A tyrosine on one of the target's helices lies in the middle of the binding site, where two helices of the starting binder meet it. The target is a Knr4/Smi1-like domain-containing protein from Planctomycetia, and the binder is a 73-residue minibinder. Every structure and outcome here is a computed prediction, with nothing measured in the laboratory.

Target sequence: MSKVDWEAIFQDITKESPATNDDIAFLQEAALAPLTEDEIVEINATQNPYPASNPLYNEYEPFDPTGWVIPQRKFPDSFVDCLRWSNGGNFVNGEREFGMFGPEEIRQYLLSYQLPEYMPGAVPFALDGGGGFFLFDMRNEVAVQSVRMDERPARLIAGRVGSLVRRPRLR

Starting binder: MREKSRARFMKKQLDYLLEKIAENPDKKSKKRKIYARQGWVAYRLLSKYRKKLNYSPEEFEELIKKKKKLLEQ

Computed backbone of the complex, before any changes:
Amino acid sequence: MSKVDWEAIFQDITKESPATNDDIAFLQEAALAPLTEDEIVEINATQNPYPASNPLYNEYEPFDPTGWVIPQRKFPDSFVDCLRWSNGGNFVNGEREFGMFGPEEIRQYLLSYQLPEYMPGAVPFALDGGGGFFLFDMRNEVAVQSVRMDERPARLIAGRVGSLVRRPRLR
Amino acid sequence: MREKSRARFMKKQLDYLLEKIAENPDKKSKKRKIYARQGWVAYRLLSKYRKKLNYSPEEFEELIKKKKKLLEQ
């Protein structure tokens, strides 16, 4: 399927080994799986960010992770192709720097940053080098960039690999 | 090399979130609470990546001490 020359698109490449079939299986079958009981326990145990000595500790309002809806959708073929070239890594295209995730990092960042609570349907696939993420909007199956967690995400259209060079728009 | 770049990205993410916290001084603000929670995530991830930043333990402690204090406000 892929016709993309990743080496030609990116600069300052820090490449990892190509994703294995096990890596892709994790991506498509496990990265967005429903929360396990162990994950629910861990999220609940760590969701209050304040130490007990901080006055804000007792004012923390807990969320209920069992209510999270994690999108049950396949990742775009272009992203899978990118992982088969490099299972995560660091790449530059124009003014954009990508701290690209491997499949296990996607789940790690999805859950640790509580994205299902604050940005339902958003799935992070890279750090953006400016304090945010590049994300797929799995409700609409398009990539978005978010640097403001409480606003509509900036949109990055990533239906194909080459679309990673498109600029997102806040709508 | 991935771990080293992750540490750099986490530092930038923490700095961004600290900026957002400062822009939202009302401690009861929903935005501030979200930024604070995510700021602590970034802080903890950065602390795990200390060795990848080529800081001595003393240099790293100095770097993050100020940022931790800002998160506690």

That tyrosine is Y113. Each mutant is made from the incumbent, the best binder so far, and compared with it.

## Positions 2, 5, 9 and 37

The binder's R2 pairs with the target's E16 and E105, S5 hydrogen-bonds to N90, F9 covers a patch around L127, and R37 bonds to Y60 and Y118. Is R2K+S5N+F9L+R37Q predicted to hurt binding?

No, it helps, and becomes the incumbent. Q37 keeps both tyrosine bonds and adds the target's Q47 backbone, while N5 bonds to T14. K2 and L9 touch less than their predecessors. The amides' new bonds may outweigh those losses, though no mutation is isolated.

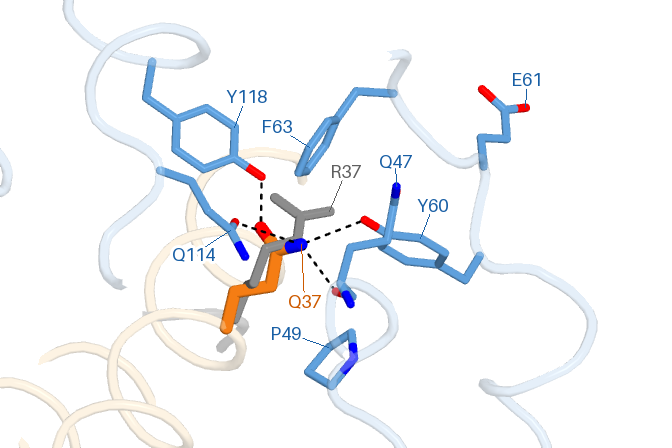
R37Q near the target's Q47, Y60 and Y118, with the old side chain gray, the new one orange and target residues blue. The close-ups each come from a single predicted structure, whose polar contacts are dashed; only those that persist from model to model count as bonds in the text.

## Positions 27 and 28

In a binder loop, K27 rests on the target's L56 and K28 grazes E59. Does K27H+K28F make the modelled association less stable?

No, stability is about the same, and the incumbent stays. Both rings lie against L56, and F28 also meets E59, but extra packing here apparently earns little.

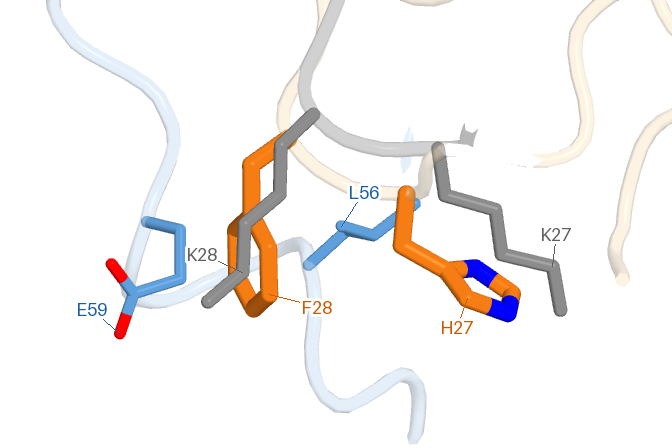
K27H+K28F beside the target's L56 and E59.

## Positions 6, 10, 35 and 42

The binder's R6 grips the target's E105 and M100 backbone, M10 lies on Y109 and L127, Y35 leans on D150, and A42 brushes Y113. Where does R6Y+M10H+Y35W+A42I stand in predicted binding?

Behind the incumbent. Y6 keeps the backbone bond but loses the salt bridge. H10 bonds to the target's Y109 and Y113, I42 meets Y113, and W35 hardly reaches D150. The missing charge and a polar group at position 10 are both plausible costs.

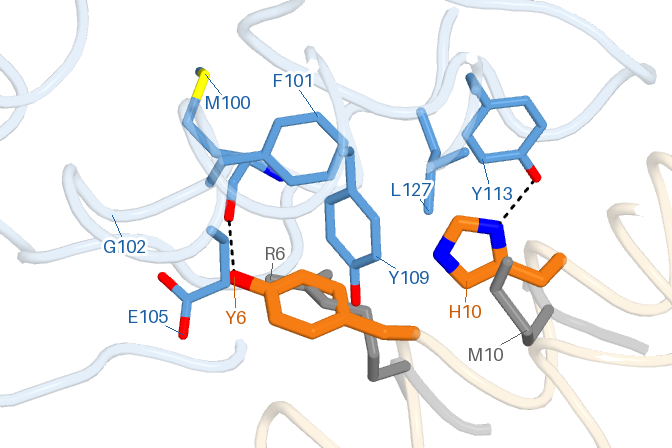
R6Y+M10H among the target's M100, E105, Y109 and Y113.

## Positions 10, 35, 38 and 73

Besides the binder's M10 and Y35, this mutant changes Q38, which bonds to the target's Y113 backbone, and Q73, which skims N54. Is M10Y+Y35H+Q38F+Q73K expected to hurt binding?

Yes, it does. Y10 bonds to the target's Y109, H35 bonds to D150, and K73 finds no lasting partner. F38 nestles against Y113, Y118 and M149 but cannot supply the backbone bond, which may be part of the penalty.

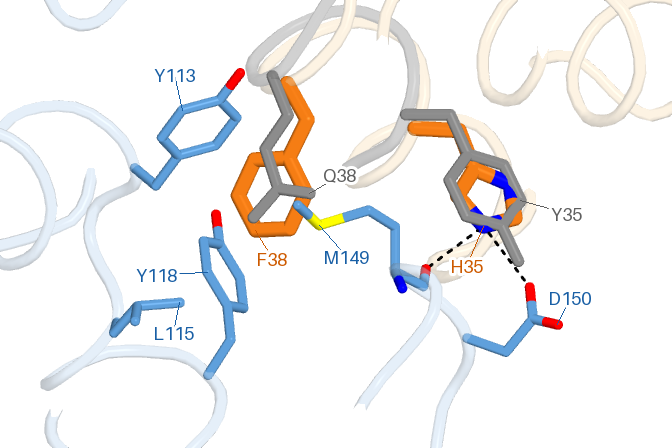
Q38F+Y35H near the target's Y113, Y118, M149 and D150.

## Positions 9 and 10

The binder's L9 and M10 share the target's L127, and M10 also covers Y109. Does L9W+M10Y destabilize the predicted complex?

Yes, by a large margin. W9 spreads over the target's G99, L127 and G129, while Y10 bonds to Y109 and leaves L127. The binder shifts, losing its links to T14 and E97. Tryptophan is probably too bulky here, though Y10 may contribute.

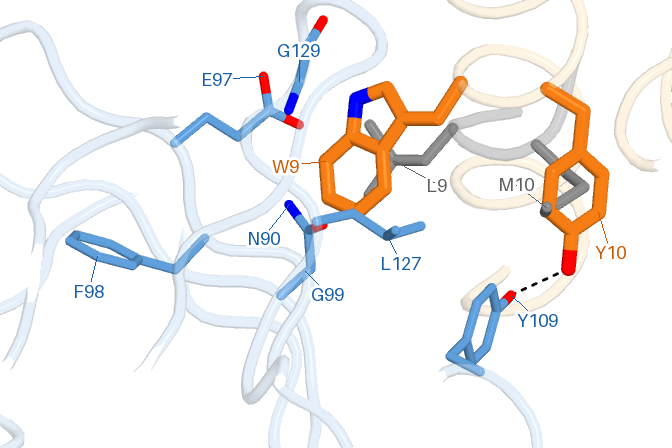
L9W+M10Y beside the target's G99, Y109, L127 and G129.

## Positions 10 and 31

The binder's M10 still spans the target's Y109 and L127, while K31 only glances off D150. How does M10F+K31Q compare in modelled binding?

It comes out ahead and is carried forward. F10 keeps both partners, Q31 has no persistent contact, and the binder's K12 gains a bond to the target's G129 backbone. This spot may suit a nonpolar ring better than histidine or tyrosine, although K31Q could share the credit.

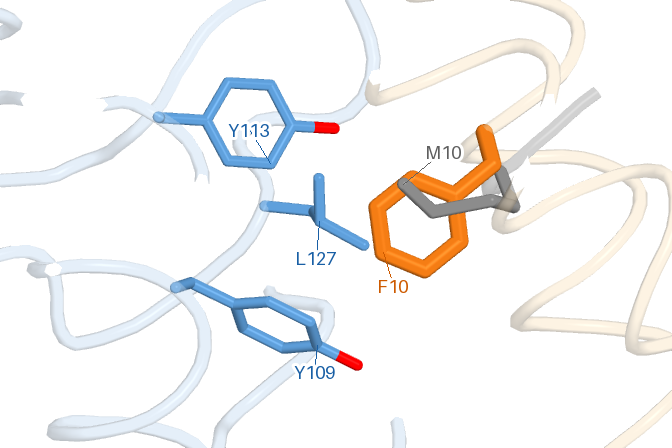
M10F with the target's Y109, Y113 and L127.

## Positions 2, 41, 44 and 71

The binder's K2 lies on the target's E16 and V41 on S112 and Y113, while R44 and L71 graze P49 and Y50, respectively. Does K2R+V41Y+R44K+L71M hurt predicted binding?

Yes. R2 pairs with the target's E105, Y41 bonds to S112, K44 meets P49 and M71 meets N54, but the binder's Q37 loses its bonds to Q47, Y60 and Q114. The larger Y41, one helical turn away, may be displacing it.

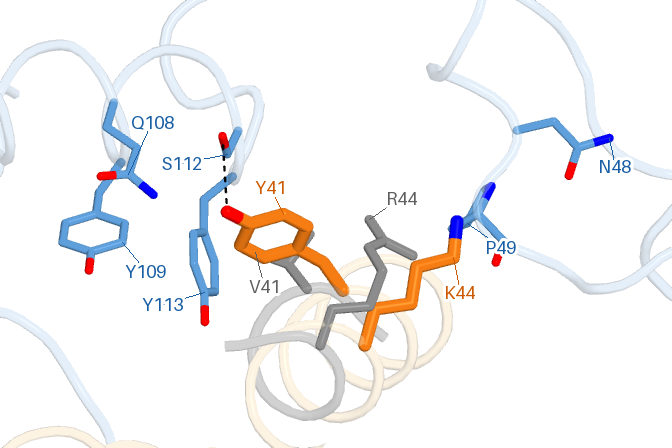
V41Y+R44K near the target's P49, S112 and Y113.

## Positions 28 and 71

The binder's K28 and L71 make only marginal contact with the target's E59 and Y50, respectively. Does K28R+L71I make the computed association less stable?

No, it becomes more stable, giving a new incumbent. R28 forms a salt bridge with the target's E59 and lies along L56, while I71 stays peripheral. Arginine's reach and broad charged tip are the likelier explanation.

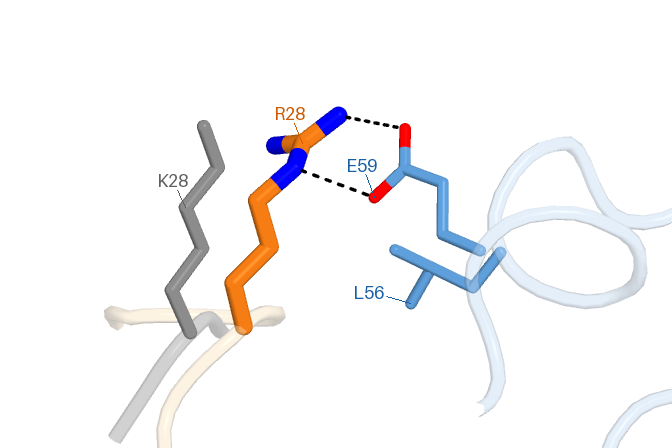
K28R beside the target's L56 and E59.

## Positions 6, 35, 36 and 49

The binder's R6 holds the target's E105 and M100, and A36 sits on P49. Its Y35 skims the target's D150, and its Y49 skims E105 and Y109. Where is R6L+Y35K+A36N+Y49F predicted to stand?

Far behind the incumbent. L6 loses both the salt bridge and the backbone bond, and N36 bonds to the target's Y50. K35 and F49 touch little or nothing. Losing R6 is the leading suspect, but the binder's N5, Q38 and W40 also give up hydrogen bonds.

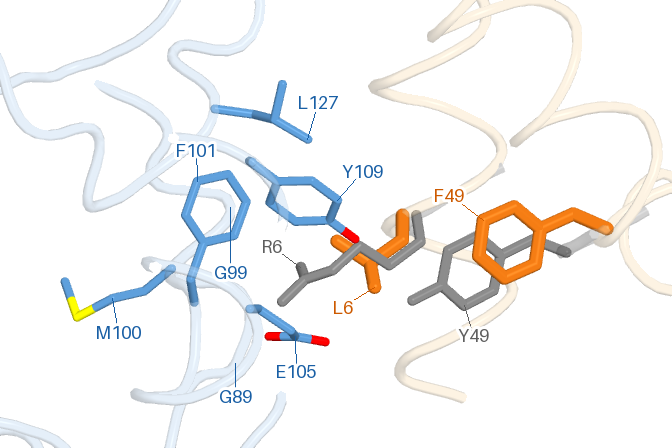
R6L+Y49F near the target's M100, E105 and Y109.

## Positions 36 and 40

The binder's A36 and W40 both press on the target's P49, and W40 bonds to its backbone. Is A36L+W40H modelled to hurt binding?

Yes. Yet H40 keeps the bond and the packing, and L36 extends to the target's Y50. The contacts offer no clear explanation.

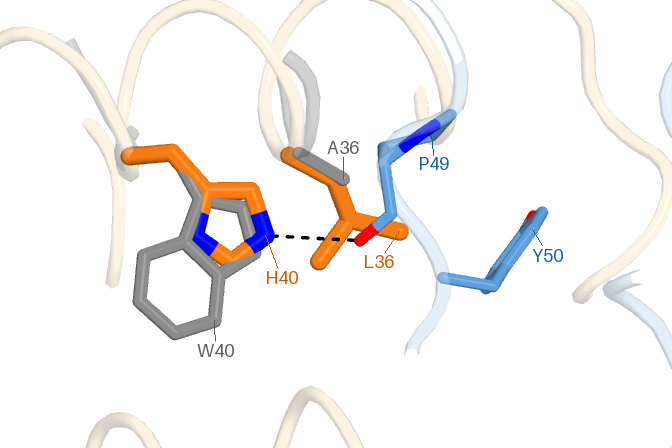
A36L+W40H against the target's P49 and Y50.

## Positions 45 and 72

The binder's L45 lies across the target's Y109 and Y113, while E72 has no regular partner. Does L45F+E72N loosen the predicted association?

No, stability is about the same, so neither mutation is kept. F45 additionally reaches the target's Q108 and S112, and N72 remains free. Leucine seems to cover the useful surface already.

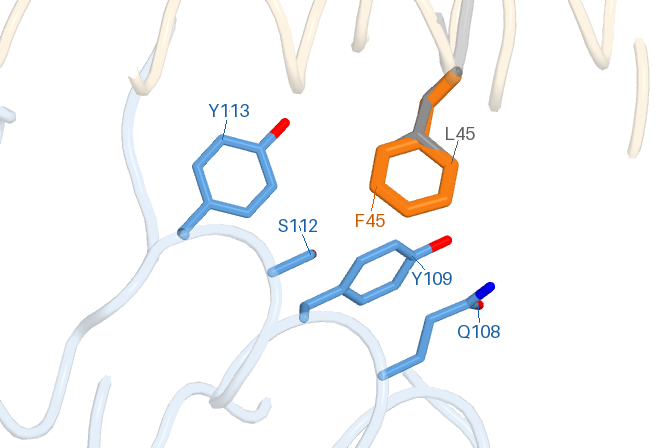
L45F with the target's Q108, Y109, S112 and Y113.

## Positions 8 and 33

The binder's R8 forms a salt bridge with the target's E97, and K33 rests on Y60. How does R8H+K33E fare in computed binding?

It falls behind. H8 lets go of the target, while E33 keeps Y60 and bonds to Y50. Removing two positive charges and adding a negative one probably suits this acidic target poorly.

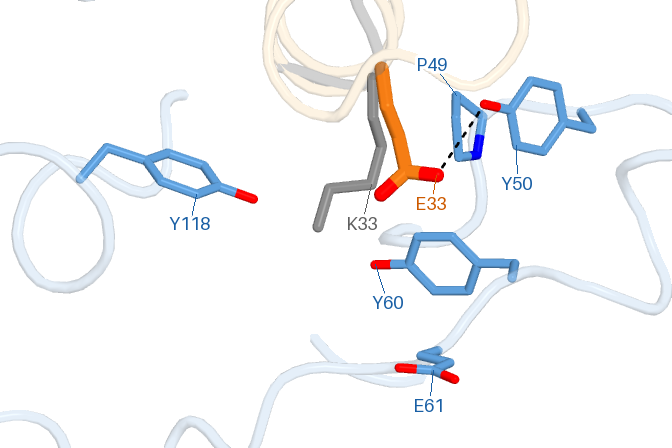
K33E beside the target's Y50 and Y60.

## Positions 6 and 37

The binder's R6 pairs with the target's E105, and Q37 bonds to Q47, Y60 and Y118. Is R6D+Q37K predicted to hurt binding?

Yes. D6 puts a negative charge beside the target's E105, and K37 retains only the hydrogen bond to Y118. Repulsion could be responsible, as could lysine's inability to both donate and accept bonds as glutamine does.

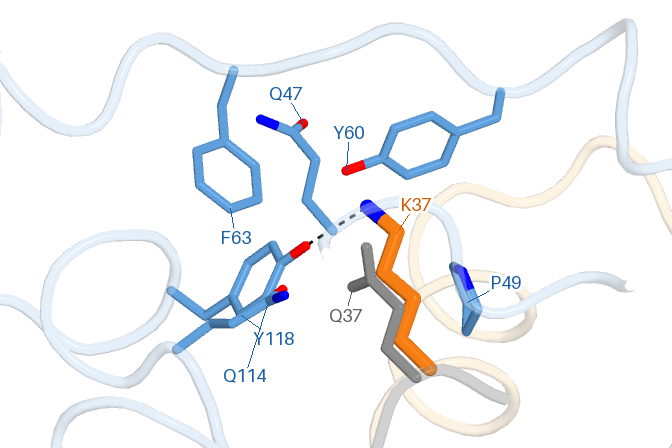
Q37K among the target's Q47, P49, Y60 and Y118.

## Positions 28 and 45

The binder's R28 engages the target's L56 and E59, and L45 covers Y109 and Y113. Does R28E+L45K make the modelled complex less stable?

Yes, stability drops. E28 faces the like charge of the target's E59, and K45 keeps Y109 but loses Y113. Both repulsion and a charge on an aromatic patch are likely liabilities.

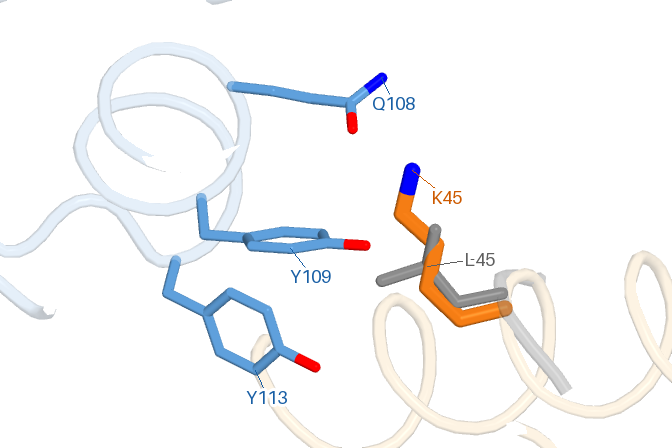
L45K near the target's Y109 and Y113.

## Positions 10 and 12

The binder's F10 sits on the target's Y109 and L127, and K12 bonds to the G129 backbone. Where does F10V+K12N land in predicted binding?

Level with the incumbent, which stays. V10 keeps only the target's Y109, and N12 preserves the backbone bond. Position 10 may therefore need nonpolar character more than a ring.

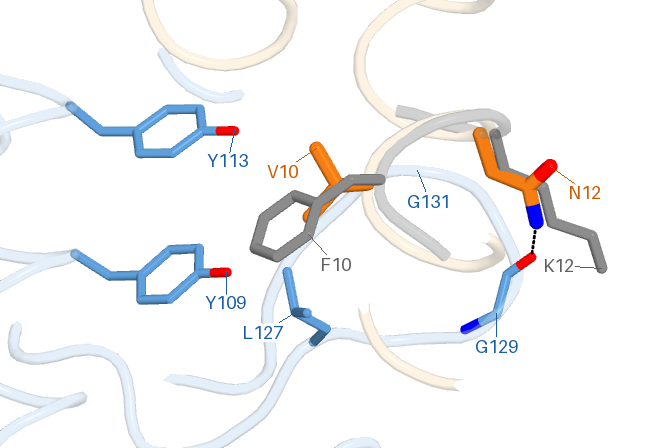
F10V+K12N near the target's Y109, L127 and G129.

## Positions 12 and 45

Again the binder's K12 holds the target's G129 backbone, with L45 on Y109 and Y113. Is K12V+L45I expected to hurt binding?

No, binding is essentially unchanged, and the incumbent stands. V12 trades the bond for contact with the target's G130, and I45 keeps both tyrosines. The bond looks dispensable, and the two aliphatic side chains interchangeable.

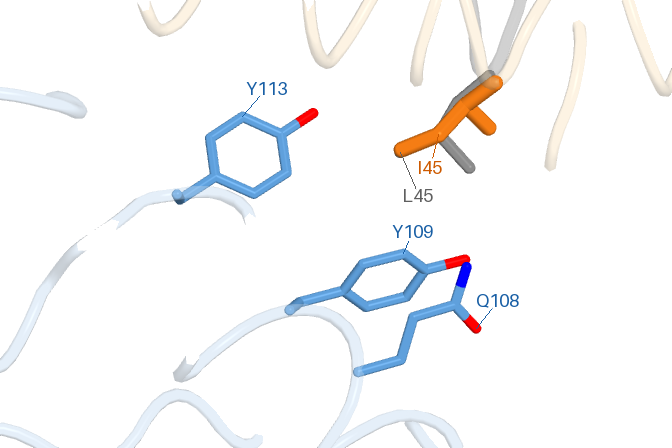
L45I beside the target's Y109 and Y113.

## What the target wants

The best design carries R2K+S5N+F9L+M10F+K28R+K31Q+R37Q+L71I. It is predicted to bind far better than the start, with a confidently modelled interface.

Final binder: MKEKNRARLFKKQLDYLLEKIAENPDKRSKQRKIYAQQGWVAYRLLSKYRKKLNYSPEEFEELIKKKKKLIEQ

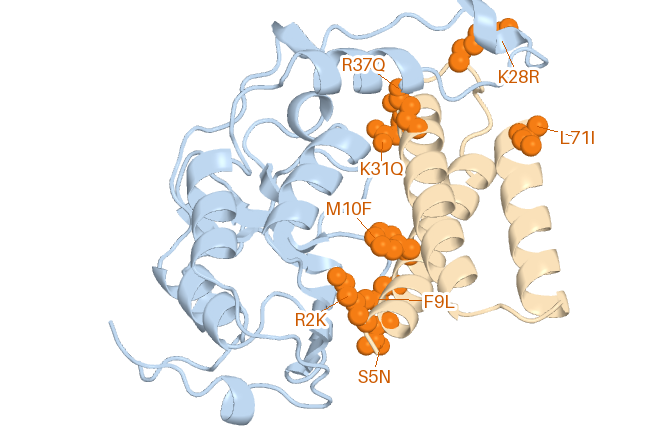
The final complex, with the target pale blue, the binder pale orange and side chains that differ from the start as orange spheres.

Because mutations come in groups, each position's preference is an inference. The predictions favor nonpolar binder residues over the target's Y109, Y113 and L127: leucine at 9, phenylalanine or valine at 10, valine at 41, and leucine, isoleucine or phenylalanine at 45.

Around that patch, they favor binder arginines at 6, 8 and 28, facing the target's E105, E97 and E59. Glutamines at 37 and 38 hold the target's Q47, Y60, Y118 and Y113 through hydrogen bonds, N5 reaches T14, and A36 and W40 fit against P49. Binder positions 12, 27 and 72 appear tolerant.

The predictions disfavor acids opposite the target's glutamates, polar groups at binder positions 10 and 45, and bulky rings at 9, 38 and 41. A bigger side chain often touches more of this target without improving predicted binding.